Engineer: The target is cobyrinic acid ac-diamide synthase from Spirochaetia.

Target sequence: MATVITVANQKGGVGKTTTAIHVAAGLARRESPTLLVDLDAQANATSVFIEQPPAMDQSAHAIFREKKPVRQIAVPTRIRHLHLAPAVLQMAEIETLLAGNVDGFFRLQEALQGTHYEYVIVDCPPNLGLLTVNALVASQYLIVPMLASKFSLDGIRTILDTCETVRSRFRSELRVLGALLTMFDPRTAVSRLMMEPVEERLPVFATRIGRSVVVEEAHLMHQTVFEYDAKNRVAIEYDALVQEILDGIKER

Starting minibinder: MSDEEFKALAAEAIEELENPPDEDFEEAVKEWYLKMQELAQNPAVMIEFEIAQAEVAERRRARQ

Computed backbone of the complex, before any changes:
Amino acid sequence: MATVITVANQKGGVGKTTTAIHVAAGLARRESPTLLVDLDAQANATSVFIEQPPAMDQSAHAIFREKKPVRQIAVPTRIRHLHLAPAVLQMAEIETLLAGNVDGFFRLQEALQGTHYEYVIVDCPPNLGLLTVNALVASQYLIVPMLASKFSLDGIRTILDTCETVRSRFRSELRVLGALLTMFDPRTAVSRLMMEPVEERLPVFATRIGRSVVVEEAHLMHQTVFEYDAKNRVAIEYDALVQEILDGIKER
Amino acid sequence: MSDEEFKALAAEAIEELENPPDEDFEEAVKEWYLKMQELAQNPAVMIEFEIAQAEVAERRRARQ
């Protein structure tokens, strides 16, 4: 049975999609069969791996609209052991289409049944609607990227309340694996001192992801940072993050 | 909007959905979903609304 990990935060611009891509790619680089599921209509994760949009019936849209299993839509990527369930613009209509449907909360979970992947990484849209609920219901773990320089304790409480609601209402074993500090600048002592309130409320990854233009450059080139510049600090940081995720899963 | 204001509006939405005109029901479901999604600041209260809305819709469709 696959280990399903959602990467989510209700705040945009926190490195959510970049984290999902690099966790999935880093697991695949360790030869673990991995699926990256892109649920965002903007398809930013998809665009790193394919140049032309797929047909709707060959995309994540079909999971929700047609109840297709992932094996009918997943495509190999150029990264060995990494497959993609690609997004299309029409993902934007799925939430209103499924509103009021009791089984609409379980479409992703059912699509993943019987899968051969060891890991599934889910990149959610920036809203907290039915697509994000589907990801959480399907997942055992949640990773929460957040800006080291900008976070709120109310936002953290909201994430924790959401996880508890999913656990309670859907009988889930969903756990927050950790908060991931992104755009980290070690030169500011203030960033370090402000982290204690976060650490009191939820696990925080020891790995920090620093600010780097290399991430933006790699995305413009439709590459992961591992492909673009494997020796860059940020590539090393994402690789360390993947190892920390694996260690955290073993300590269940 | 505050969680208490959201919950009050959600209760109003659920009451309205219990007894819509037959030919407007599915449109009313979509319209309330979009409105409440835009107003929610707390995902937990939005999830509760989504569940309540789905339960009403299931009961209504079962009556037909």

Analyst: Every structure and outcome here comes from a model's prediction rather than an experiment.

Engineer: The first step swaps P43→S and A44→L in the binder's third helix. What happens?

Analyst: It is predicted to impair binding severely. P43 rests against the target's L128, T158 and T162, whereas serine reaches only L128. L44 keeps alanine's contact with target D161, but binder I47 loses target T165. Poorer nonpolar packing may be responsible, though either swap could contribute.

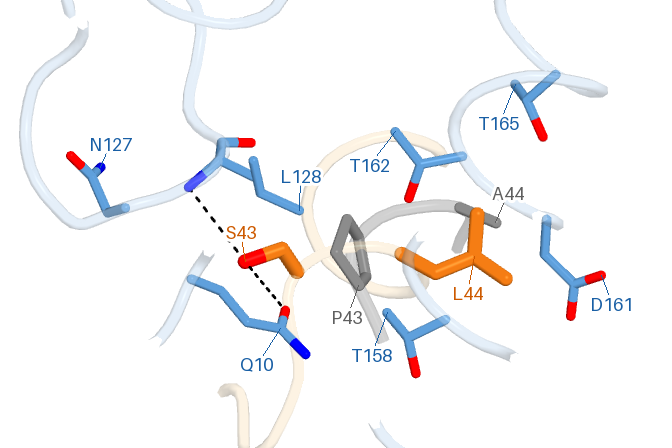
P43→S and A44→L near target L128, T158, D161 and T162, with old side chains gray, new ones orange and target residues blue. Each close-up shows one of several predicted models, with close polar atoms joined by dashes; a bond that most other predictions lack is treated as absent in the text.

Engineer: Back on the starting baseline, what about P43→L, E48→D and I51→A in that helix?

Analyst: These are expected to hurt badly, and the binder has no reliable placement. In the baseline, E48 forms a salt bridge with target R169, and I51 lies against the target's F105, R169 and F170. Alanine probably leaves that largely nonpolar patch underfilled, but its effect isn't isolated.

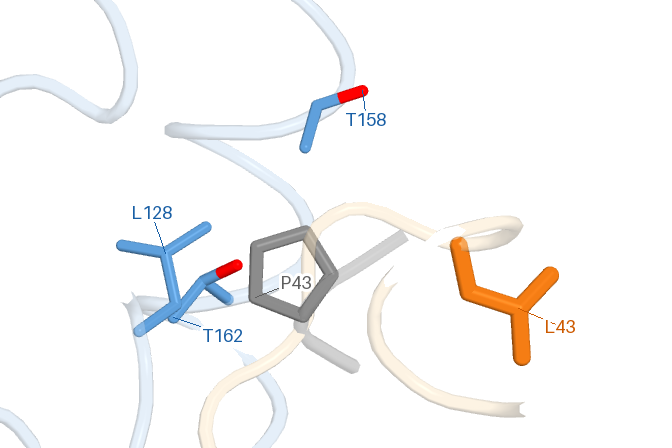
P43→L overlaid on the baseline pose, beside target L128, T158 and T162.

Engineer: And V29→S in the second helix, N42→Q in the following loop, and E48→Q?

Analyst: Binding is predicted to be heavily impaired, with no dependable pose. V29 contacts target A99, while N42 only grazes the target. Glutamine at 48 lacks the charge that pairs with target R169, one plausible cause.

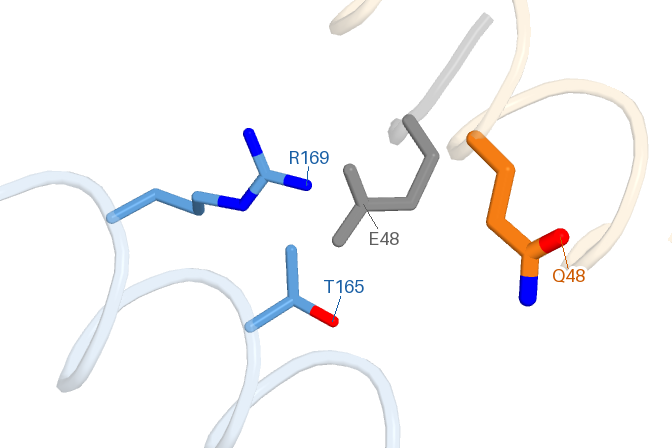
E48→Q with target T165 and R169.

Engineer: How does the loop swap Q41→I fare with I51→K?

Analyst: The pair is expected to hurt greatly, leaving the binding arrangement uncertain. Q41 merely brushes target T158. Lysine at 51 would bring a positive charge to the target's two phenylalanines and positive R169, which looks like the larger problem.

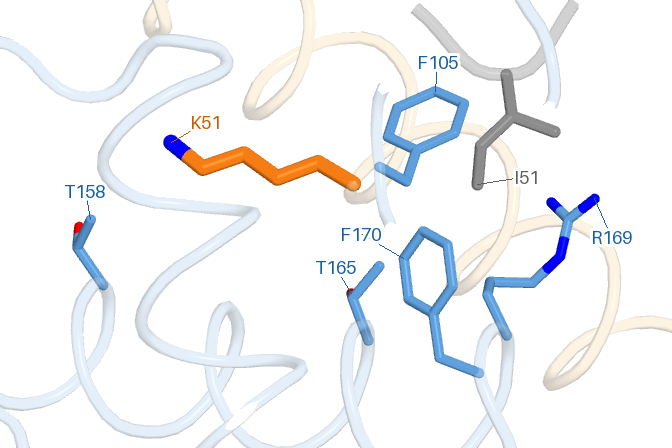
I51→K superimposed on the baseline pose, near target F105, R169 and F170.

Engineer: What about E48→L and A54→R, both in the third helix?

Analyst: They are predicted to impair binding sharply, and no convincing pose emerges. Leucine cannot form the salt bridge to target R169. A54 nestles against the target's G100, N101 and V102, where arginine may not fit.

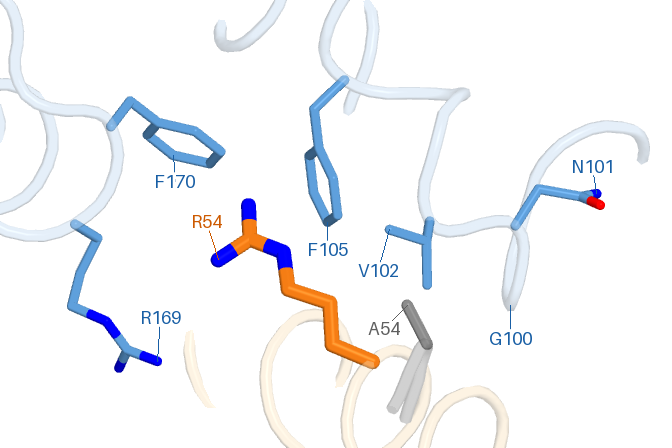
A54→R placed on the baseline pose, beside target G100, N101 and V102.

Engineer: Suppose the step is N42→F, E50→D and A54→K.

Analyst: That is expected to hurt a great deal, with the binder's position unresolved. E50 leans on target F105, and aspartate offers less chain to pack there. Lysine at 54 may be too long, though the blame can't be divided.

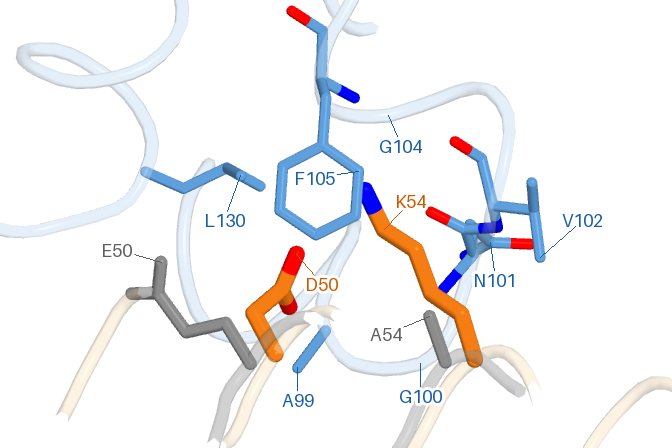
A54→K and E50→D overlaid on the baseline pose, near target G100, V102 and F105.

Engineer: Farther along that helix, what do Q53→R and R61→V do?

Analyst: They are predicted to impair binding substantially, leaving no trustworthy pose. Q53 skims the target's A99 and G100, while R61 donates a hydrogen bond to G100's backbone. Valine's side chain cannot do that, but the contacts don't establish the cause.

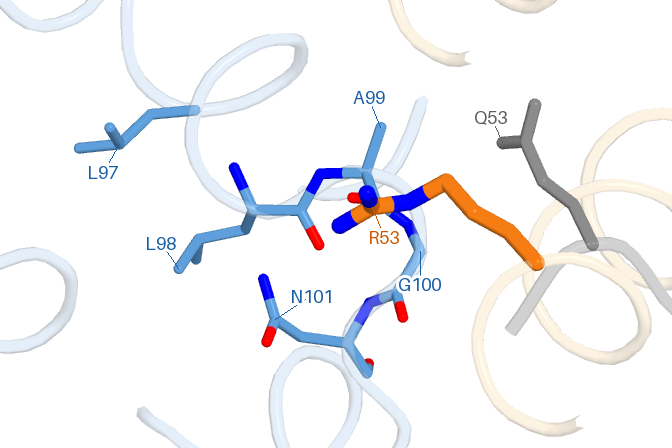
Q53→R superimposed on the baseline pose, beside target A99 and G100.

Engineer: And N42→K with A54→T?

Analyst: Predicted binding is about unchanged, so the baseline stays. K42 makes no lasting contact, and T54 keeps alanine's contacts with the target's G100, N101 and V102, suggesting room for a compact side chain. Binder R61 loses its hydrogen bond, while E55 gains a salt bridge to target R169.

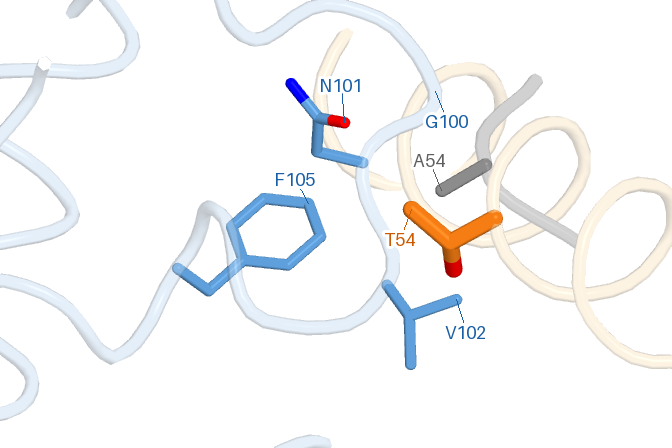
A54→T with target G100, N101, V102 and F105.

Engineer: What comes of E48→D and R60→H, both in the third helix?

Analyst: This step is expected to help greatly and becomes the baseline. D48 keeps the salt bridge to target R169 without glutamate's packing against it. Neither residue at 60 steadily touches the target. Binder Y33 gains target T96, while A44 loses target D161. A shorter acid may hold the charge pair with less flexibility, but these contacts don't explain so large a gain or assign it to one swap.

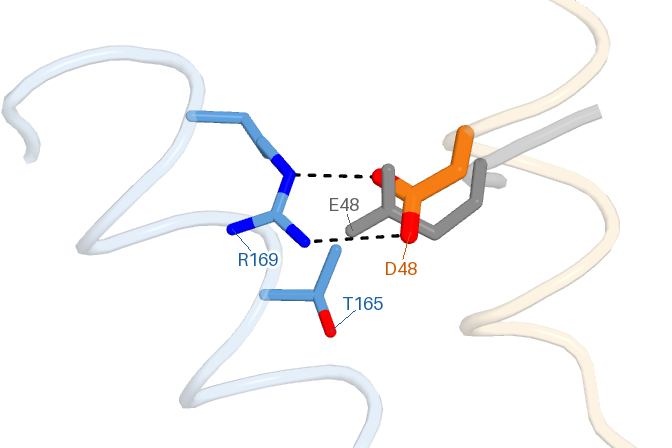
E48→D with target T165 and R169.

Engineer: From there, what about K30→P in the second helix and P43→Q?

Analyst: Binding is predicted to be badly impaired, with no settled pose. In this baseline K30 touches target T96, and P43 touches target L128 and T158. Proline could disrupt the second helix, and polar glutamine may suit position 43 poorly.

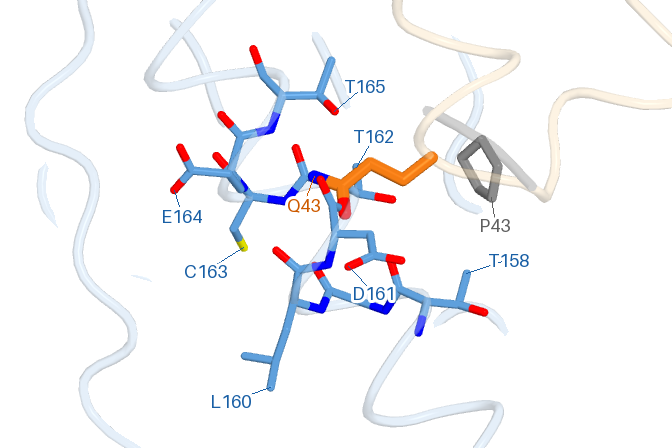
P43→Q overlaid on the baseline pose, near target T158, D161 and T162.

Engineer: And Y33→H in the second helix, with P43→L and R61→K?

Analyst: They are expected to make little difference and aren't kept. Y33 packs against the target's E95, T96 and A99; histidine trades T96 for L130 and hydrogen-bonds to E95. L43 keeps target L128, exchanging T158 for T132 and T162. K61 loses the bond to target G100. Leucine at 43 is thus tolerable here, which strengthens suspicion of I51→A in its earlier combination.

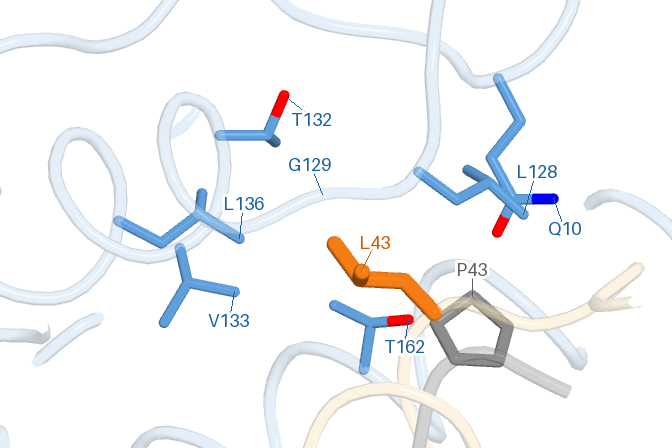
P43→L among target L128, T132 and T162.

Engineer: How about I47→L, D48→M and A54→P in the third helix?

Analyst: The trio is expected to hurt severely, and the binder cannot be placed with confidence. I47 fits against the target's V133, T165 and F170, where leucine's shape may matter. Methionine removes the charge facing target R169, and proline could kink the helix.

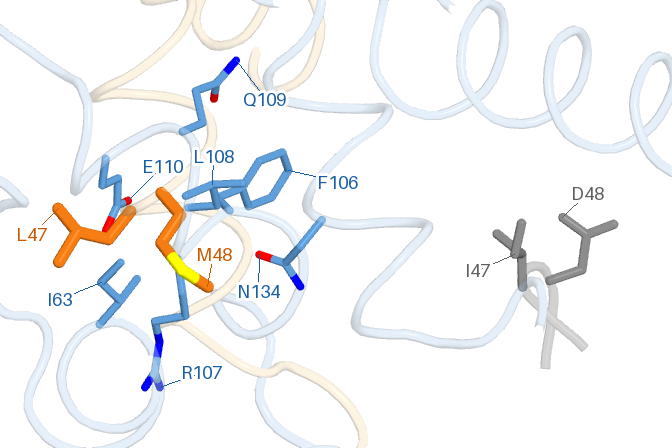
D48→M and I47→L superimposed on the baseline pose, with target F106, R107 and N134 among the residues drawn.

Engineer: What about M46→F, E50→L and A54→S along the same helix?

Analyst: These are predicted to improve binding, and all three join the baseline. F46 reaches target L128, where methionine had no stable contact. L50 keeps target F105 and adds L130. S54 retains target G100 and V102 and adds F105. Binder Y33 also gains hydrogen bonds to target E95 and the L130 backbone. Fuller coverage of a hydrophobic surface probably helps, though the credit is shared.

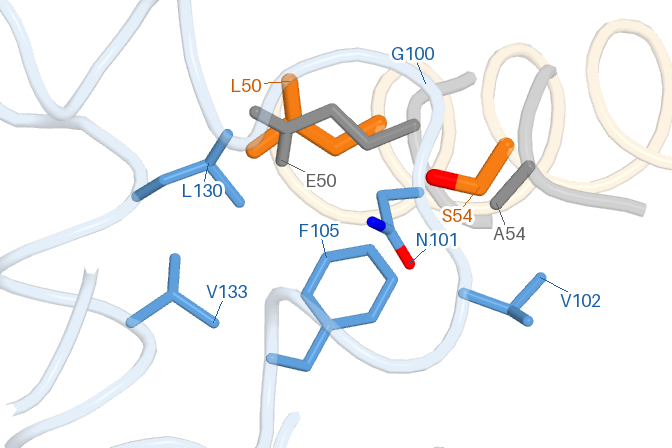
A54→S and E50→L near target G100, V102, F105 and L130.

Engineer: And K7→R in the first helix, with Q41→N?

Analyst: No real change in binding is predicted, and neither is adopted. Position 7 has no persistent target contact either way. Position 41 hydrogen-bonds to target Q10 through its backbone, which asparagine supplies equally well.

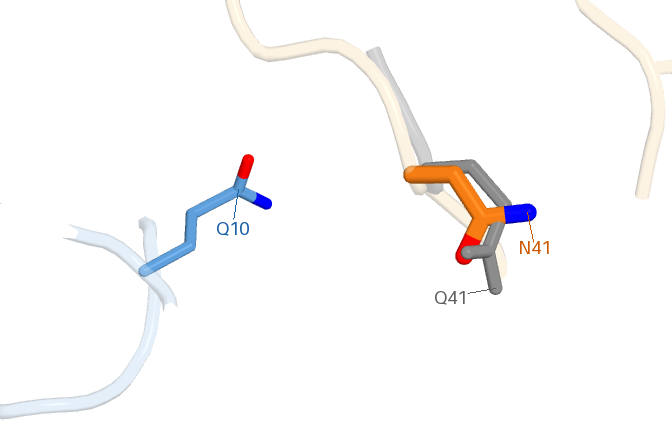
Q41→N beside target Q10.

Engineer: What do K30→Y, F46→M and L50→K give?

Analyst: They are expected to hurt considerably. Y30 still touches target T96, but M46 loses target L128. K50 keeps target F105 and forms a salt bridge with E95, yet gives up L130, as does binder Y33. The new charge pair apparently cannot replace the lost nonpolar packing.

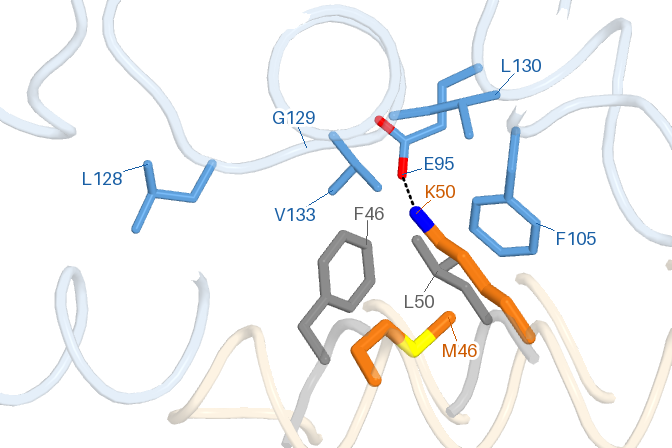
L50→K and F46→M with target E95, F105, L128 and L130.

Engineer: And Y33→K, L50→I and A57→R?

Analyst: Binding is predicted to be strongly impaired, without a credible pose. Lysine removes the ring lying against the target's E95, A99 and L130. Isoleucine branches nearer the backbone than leucine and may fit target F105 and L130 less well. Arginine could crowd target G100, which A57 touches. Any of these might contribute.

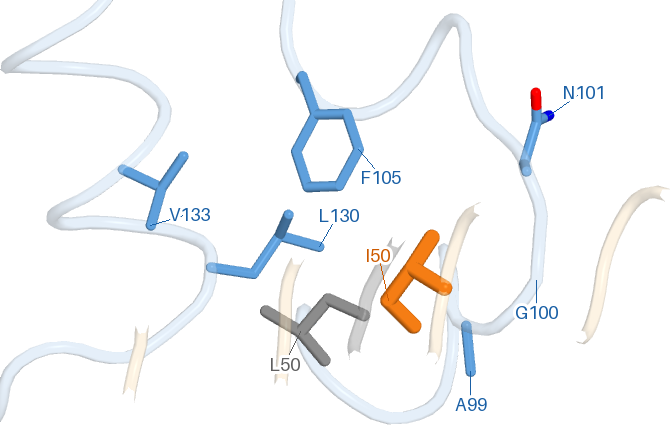
L50→I overlaid on the baseline pose, near target F105, L130 and V133.

Engineer: Which design comes out best overall?

Analyst: The one carrying M46→F, E48→D, E50→L, A54→S and R60→H. It is predicted to bind far better than the start, with a confidently modelled interface.

Final sequence: MSDEEFKALAAEAIEELENPPDEDFEEAVKEWYLKMQELAQNPAVFIDFLIAQSEVAERHRARQ

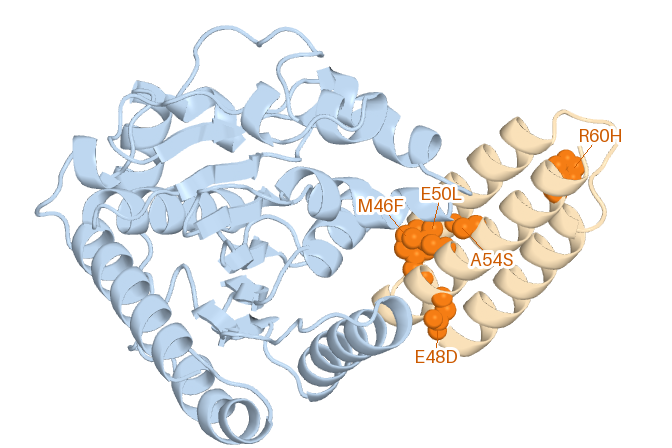
The final complex, with the target pale blue, the binder pale orange and side chains that differ from the start as orange spheres.

Engineer: So what does this target want from a binder?

Analyst: The predictions favor a hydrophobic face on the binder's third helix: F46 against target L128, I47 against V133, T165 and F170, L50 against F105 and L130, and I51 against F105 and F170. Position 43 suits nonpolar proline, or leucine in one combination. Beside that face, they favor an acid at 48, aspartate in the best design, for target R169, and a compact serine, alanine or threonine at 54, against target G100 and V102. From the second helix, they favor a hydrogen-bonding ring at 33, near target E95 and L130.

They disfavor a neutral 48, alanine or lysine at 51, polar residues at 43, long side chains at 54, lysine at 33 or 50, and new prolines within the helices. Since every swap comes with others, these preferences remain inferences.